Client: Which surface of this Bacillota ASCH domain-containing protein does my antibody Fv cover?
Target: MRALSLRPDYAWEVLTGEKVFEYRTWPTKHRGDLLICATAKKIEGFISRHAIVVVEVTDCQKLSDGTYAWKLDNIRCIKPFPVKGQQRLFNVDDSLIEYPCEQDIIVIDGEEYVTDQFFDQYYEALVD
Starting design: VH: QVQLQESGPGLVAPSQSLSITCTVSGFSLTDYSVNWVRQPPGKGLEWLGMIFDDGDTAYNSALKSRLSISKDNSKSQVFLKMNSLHTDDTARYYCARINLEGDAYWGQGTTVTVSS VL: DIVLTQSPASLSASVGETVTITCRASGNVKDILAWYQQKQGKSPQLLVYYADVLADGVPSRFSGSGSGTQYSLKINSLQPDDFGSYYCQHSKSNRWTFGGGTKLEIK

Structure prediction before any mutation:
């Protein structure tokens, strides 16, 4: 799966749905699944050095200041796992990606979420 | 286990072209980018350019018109070519697998002397 | 382009002393800053990345700090093996920049 490393705080914002656009100075032709990883920078209250969440890149728009907005959709929680990222996009072995089981997923207003138990076990337990 | 090794011509005449091969082991070029850096005798480090896992390239803007970086993933080789050599291009040339996540693997470097 | 200005250009110190080397960026580098050590005749070795994260195997007497445009490398209790040249480095998605270097010599 193609992957992108973000600062731990920004990777968390993608996970929570607060960040729906990723801003970069470079464009991408990649569409489909993107593994969001947190960098090694330790920021209190966030997860570092791990793959965090899978999203879908649906668009890449050039902005008036010459930067690019990557539209991120279809947030899918995973069991976070250690990863060392690279500059720009990089590859991560799909076999490392483990999704929640059906029992760990609840539906609220047509949207899928992980249970509080799953989130506490796999996300909150890794927070610095 | 991760290793990079440069192989170059040693001595090259001005106005000729430089070709250096970086042979890598312990990792796949389809998974990692590789950088080229040079160091003139007694001087600092100068970044030349890089090749990404997907084959895209980036170059030092001051040298871009003279540089070409390519690779052969199946042979685990990265190539640096520099045209129109000057005596100022005399340096030790390194290839390196460096990321922003704490990995830094450098070759030993190869010395290239540009002299008439 | 970001320009990195290192200070001092050279420094003499004794074993056991504490030294600080600075790197000033011409623009905000957002903690994307690394420090390298290079001993004479050897390849550069990574010490610090993301301004303050030690690379694996680097002794804890090395530390990085700073933010925005001002960064520092501190070396506590200098050892004989610490003498050499030090470079700061910044990278963008398509560009790398090294500082001019600081030569650390034994007094």
């Amino acid at each position: 799966m193609r992957a992108l490393s973000l600062r731990p705080d920004y990777a968390w914002e993608v996970l929570t749905g607060e960040k729906v656009f990723e801003y970069r100075t470079w464009p991408t032709k990649h569409r489909g699944d993107l593994l969001i990883c947190a960098t090694a920078k330790k920021i209190e209250g966030f997860i570092s050095r791990h793959a965090i969440v899978v999203v879908e890149v649906t668009d890449c728009q050039k902005l008036s200041d010459g930067t690019y907005a990557w539209k991120l959709d279809n947030i899918r929680c995973i069991k976070p796992f250690p990863v060392k990222g690279q500059q720009r996009l990089f590859n991560v072995d799909d076999s490392l990606i483990e999704y929640p089981c059906e029992q760990d997923i609840i539906v609220i207003d047509g949207e899928e979420y992980v249970t509080d138990q799953f989130f506490d076990q796999y996300y909150e337990a890794l927070v610095d | 286990q991760v290793q990079l090794q440069e192989s170059g011509p040693g001595l090259v005449a001005p106005s000729q072209s430089l070709s250096i091969t970086c042979t890598v082991s312990g990792f796949s070029l389809t998974d990692y980018s590789v950088n080229w850096v040079r160091q003139p005798p007694g001087k600092g480090l100068e970044w030349l350019g890089m090749i990404f896992d997907d084959g895209d390239t980036a170059y030092n803007s001051a040298l871009k018109s003279r540089l070409s970086i390519s690779k052969d993933n199946s042979k685990s080789q990265v190539f640096l070519k520099m045209n129109s050599l000057h005596t100022d291009d005399t340096a030790r040339y390194y290839c390196a697998r460096i990321n922003l996540e704490g990995d830094a693997y450098w070759g030993q470097g190869t010395t290239v002397t540009v002299s008439s | 382009d970001i320009v990195l200005t290192q200070s001092p250009a050279s420094l003499s110190a004794s074993v056991g002393e504490t030294v600080t080397i600075t790197c000033r960026a011409s623009g905000n580098v957002k903690d994307i800053l690394a420090w390298y050590q290079q001993k004479q005749g050897k390849s550069p070795q990574l010490l610090v990345y993301y301004a303050d994260v030690l690379a694996d195997g680097v002794p804890s007497r090395f530390s990085g700090s700073g933010s925005g445009t001002q960064y520092s490398l501190k070396i506590n209790s200098l050892q004989p093996d610490d003498f050499g040249s030090y470079y700061c480095q910044h990278s963008k998605s398509n560009r790398w920049t090294f500082g001019g270097g600081t030569k650390l010599e034994i007094k």

Consultant: Mainly the target's K84 to N91 stretch and T39 to K41 loop, plus R2, W26 and R49, numbering each chain sequentially. All structures and binding changes here are computed, not observed.

Client: Tell me whether light D31L leaves binding better or worse.

Consultant: Worse, as predicted. The aspartate forms a salt bridge with target K41, while uncharged leucine only grazes it. We keep the starting design.

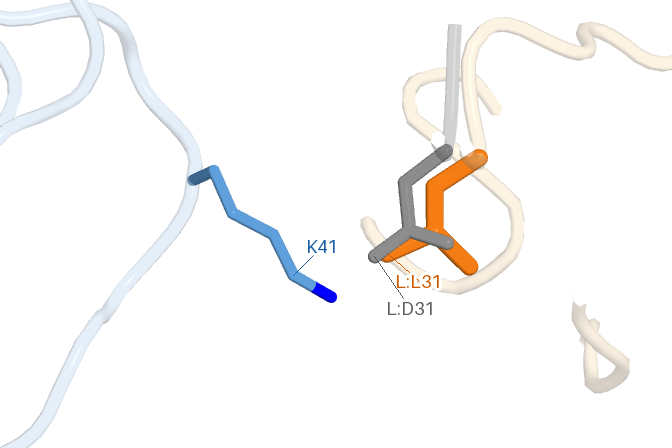
Light D31L beside target K41, with the old side chain gray, the new orange and the target blue. Here and below, any dashes link polar atoms that lie close in one sampled model; only those that persist from model to model count as bonds in the text.

Client: Could heavy D31E + heavy N99E + light S93Y give a tighter hold?

Consultant: No, a far looser predicted hold. Originally, heavy D31 and N99 hydrogen-bond to target Q86 and G85 respectively, and light S93 touches target W26. The variant cannot be placed reliably, so the cause is unclear.

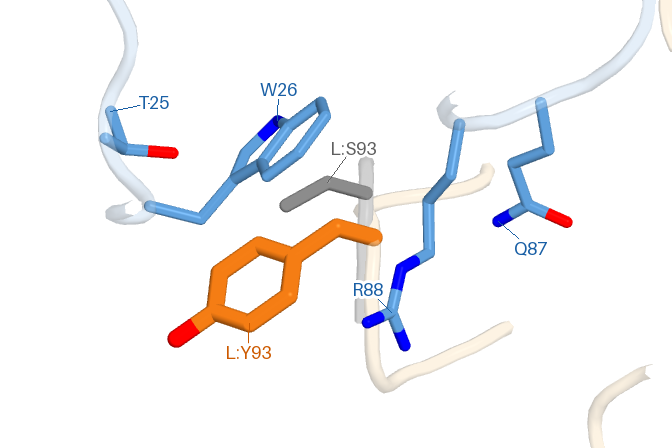
Light S93Y with target T25, W26, Q87 and R88.

Client: What's the effect of heavy Y32S + heavy F52Y + light Y50S?

Consultant: Strongly negative in the model. The original rings rest against target Q86, R88 and T39 to K41, respectively. Serines would offer much less surface, but the new arrangement is uncertain.

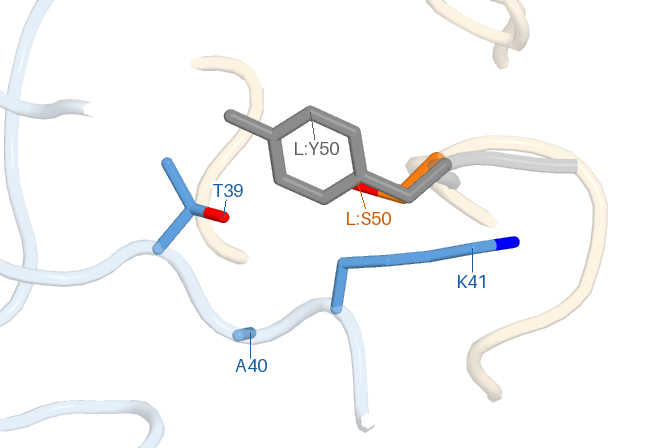
Light Y50S with target T39, A40 and K41.

Client: Is heavy D53Y + light S93A better or worse?

Consultant: Predicted far worse. It removes the charge pairing with target R2 and trims the serine beside target W26. No dependable placement emerges to separate those effects.

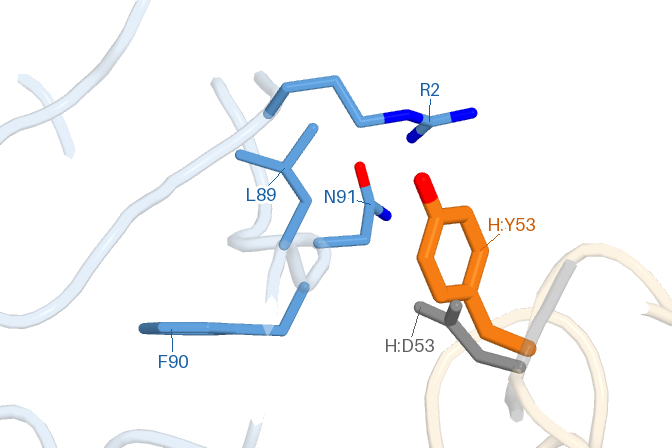
Heavy D53Y with target R2, L89, F90 and N91.

Client: Could light Y50F tighten the hold?

Consultant: No, the expected hold stays similar. Phenylalanine still lies against target T39, A40 and K41, adding a backbone hydrogen bond to K41. The hydroxyl seems dispensable, but without a gain we keep tyrosine.

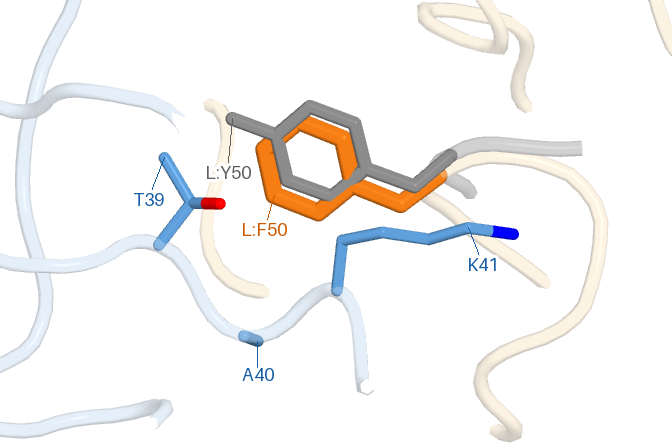
Light Y50F with target T39, A40 and K41.

Client: What's the effect of heavy Y32L + heavy F52W + heavy D54E?

Consultant: Strongly negative, by prediction. This reshapes the side chains against target Q86 and R88 and lengthens an acid that skims target R2. Their new positions are too uncertain to blame any one swap.

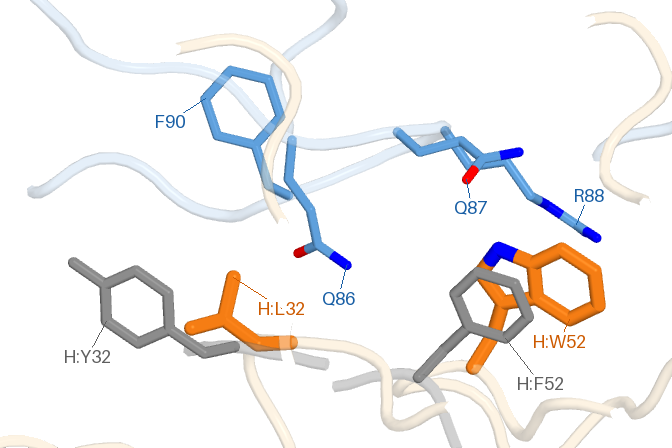
Heavy F52W and Y32L with target Q86, Q87, R88 and F90.

Client: Does heavy S33N + light R95T leave binding better or worse?

Consultant: Better in the model, making it the best design so far. In heavy CDR1, serine hardly reaches target Q86. Asparagine nestles against it, hydrogen-bonding to it through its own backbone and also to target Q87's backbone, though heavy Y32 loses its Q86 contact. Light T95 brushes target Q87, where arginine had no stable contact. Either swap could contribute.

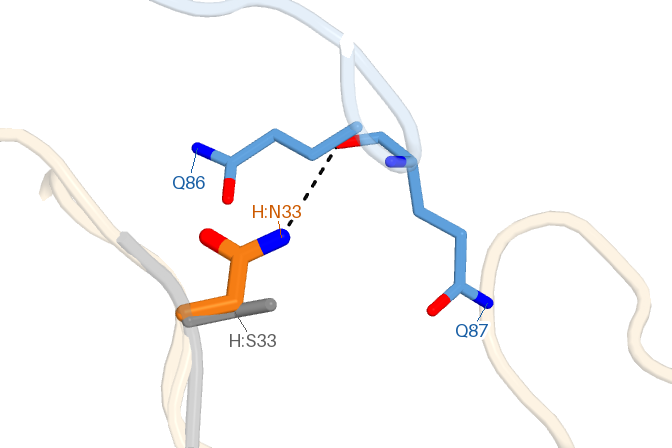
Heavy S33N with target Q86 and Q87.

Client: Could heavy E101D strengthen that hold?

Consultant: Yes, a tighter predicted hold, so we carry it forward. This heavy CDR3 acid stays against target T39 and K84 and keeps its hydrogen bond to A40's backbone. Aspartate adds one to target G85's backbone, which may help in this setting.

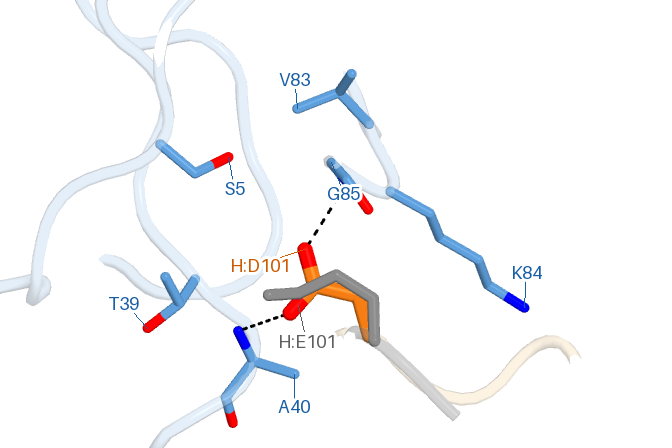
Heavy E101D with target T39, A40, K84 and G85.

Client: What's the effect of heavy D53V?

Consultant: Negative, the model says. The salt bridge with target R2 disappears, and valine only skims target L89 and N91. Heavy D31 also loses a hydrogen bond to target N91, and light S93 leaves target W26.

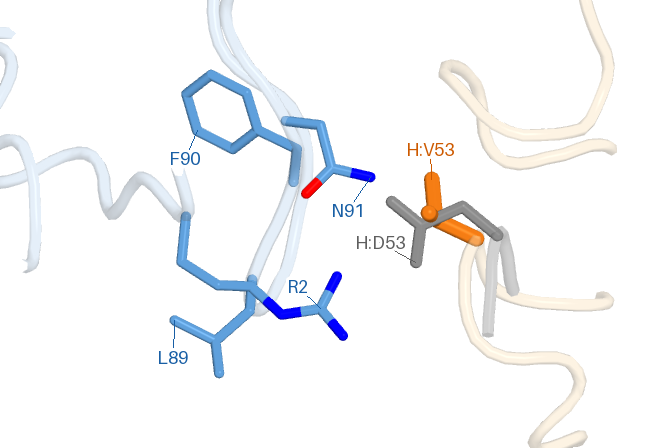
Heavy D53V with target R2, L89, F90 and N91.

Client: Is heavy N33G better or worse than the best design so far?

Consultant: Predicted worse. Glycine loses the hydrogen bonds to target Q86 and Q87, and neighboring contacts reshuffle. This suggests the asparagine itself is useful.

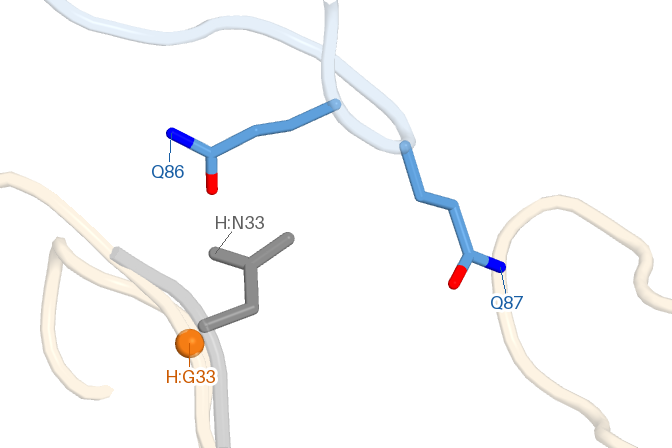
Heavy N33G with target Q86 and Q87.

Client: Could heavy D31S + heavy D54Q + heavy D101N tighten the hold?

Consultant: No, a far looser hold is expected. Beforehand, heavy D31 bonds to target Q86 and N91, heavy D54 skims target R2, and heavy D101 bonds to the target backbone. Losing acids may suit this basic surface poorly, but the variant's placement is unreliable.

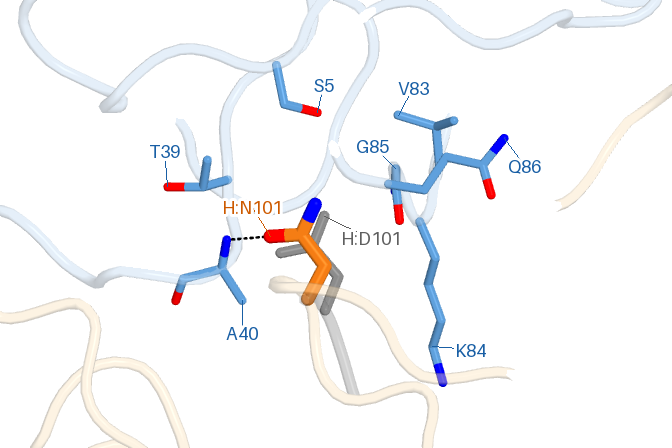
Heavy D101N with target T39, A40, K84 and G85.

Client: What's the effect of light S91R?

Consultant: Strongly negative in the prediction. This light CDR3 serine just reaches target Q87, while arginine finds no lasting partner. Heavy D31 and N33 lose their backbone bonds to target Q86, although heavy N99 and L100 gain contacts nearby. The bulky cation probably disturbs the fit.

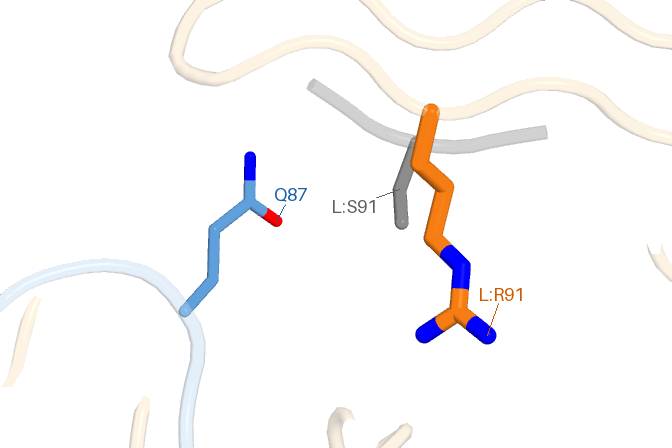
Light S91R beside target Q87.

Client: Is heavy D53Y alone better or worse?

Consultant: Far worse, as modelled. Tyrosine hydrogen-bonds to target R2 and lies along L89, F90 and N91, but the salt bridge goes, as does heavy D31's bond to target N91. Added surface apparently cannot replace the charge.

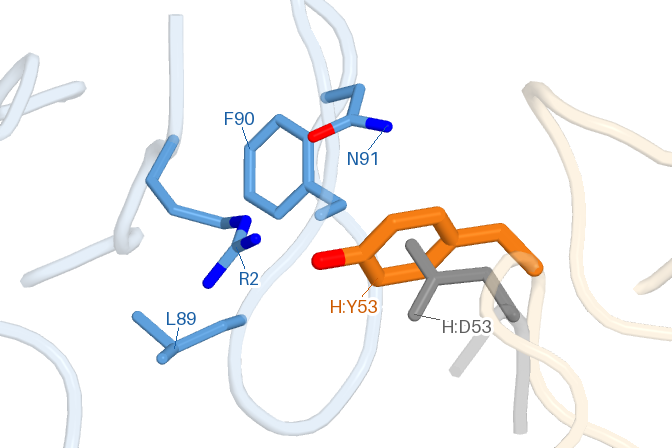
Heavy D53Y with target R2, L89, F90 and N91.

Client: Could heavy D101E + light V29I + light V53L give a tighter hold?

Consultant: Yes, a tighter predicted hold, and we keep all three. Light L53 settles against target A40, which valine only brushed, as light Y49 loses that contact. Light position 29 has no stable target contact either way. The restored glutamate retains target T39 and A40 but gives up K84 and G85. Meanwhile, heavy N33 engages target Q86 more fully and light S91 bonds to target Q87. Since aspartate does better in the earlier single swap, the light swaps may supply the gain, but neither is tested alone.

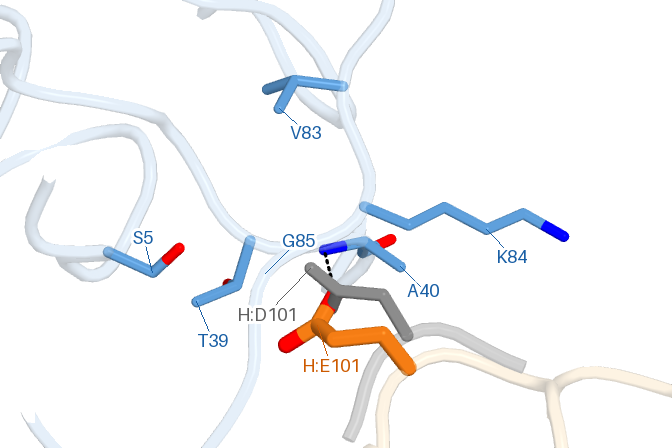
Heavy D101E with target T39, A40, K84 and G85.

Client: What's the effect of heavy D54Y + heavy D56Q + light Y50E?

Consultant: Predicted strongly negative. It removes an acid near target R2, the acid paired with target R88, and the ring against target T39 to K41. With no trustworthy placement, their shares are unknown.

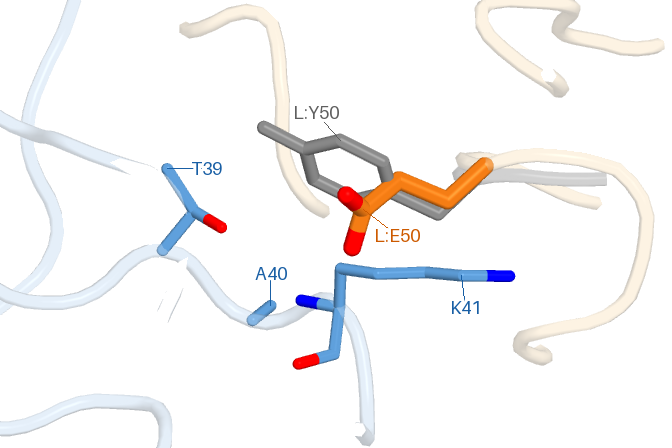
Light Y50E laid onto the earlier design's pose, with target T39, A40 and K41.

Client: Does heavy D53S + light Y50L + light S91T leave binding better or worse?

Consultant: Far worse in the model. Serine loses the salt bridge with target R2, leucine keeps target A40 and K41 but misses T39, and threonine preserves the bond to target Q87. Heavy N33 also loses some contact with target Q86, while heavy Y32 regains it. The missing bridge fits earlier results but isn't isolated here.

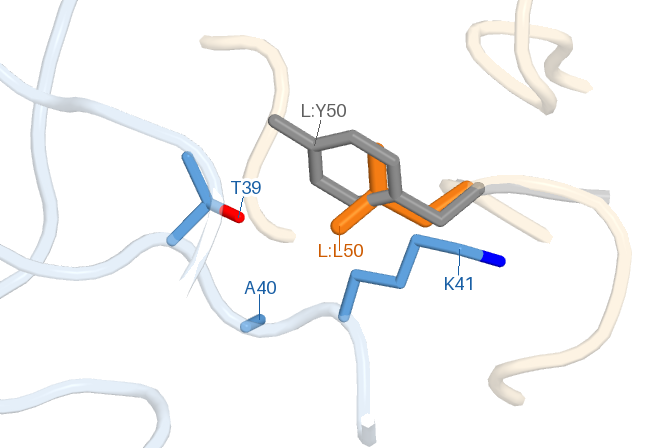
Light Y50L with target T39, A40 and K41.

Client: Which design is best overall?

Consultant: The one with heavy S33N + light V29I + light V53L + light R95T. It is predicted to bind far better than the start, with a confidently modelled interface.
Its sequence: VH: QVQLQESGPGLVAPSQSLSITCTVSGFSLTDYNVNWVRQPPGKGLEWLGMIFDDGDTAYNSALKSRLSISKDNSKSQVFLKMNSLHTDDTARYYCARINLEGDAYWGQGTTVTVSS VL: DIVLTQSPASLSASVGETVTITCRASGNIKDILAWYQQKQGKSPQLLVYYADLLADGVPSRFSGSGSGTQYSLKINSLQPDDFGSYYCQHSKSNTWTFGGGTKLEIK

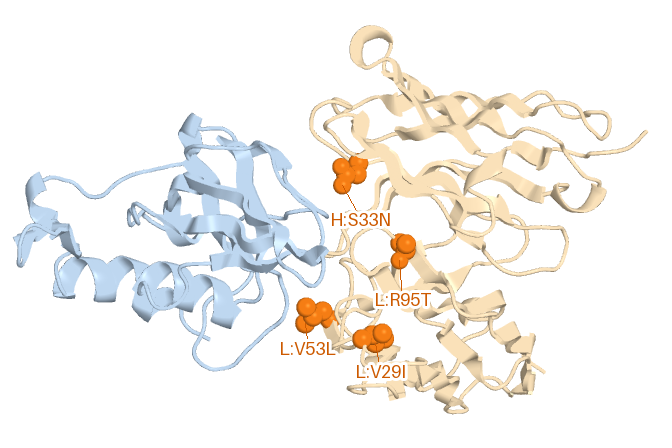
The final complex, target pale blue and binder pale orange, with side chains that differ from the start as orange spheres.

Client: What does this target want from a binder?

Consultant: The predictions favor acids facing its basic residues, most clearly heavy D53 at target R2 and light D31 at target K41. Heavy D56 and D103 also pair with target R88 and K84, though neither is tested alone.

Around target Q86 and Q87, they favor compact hydrogen-bonding residues, namely heavy N33 and light S91. Against the target's T39 to K41 loop, they favor tyrosine or phenylalanine at light 50, either acid at heavy 101 depending on context, and possibly leucine at light 53.

They argue against trading the salt bridges for uncharged side chains, shrinking heavy 33 to glycine, putting arginine at light 91, or replacing several established contacts at once.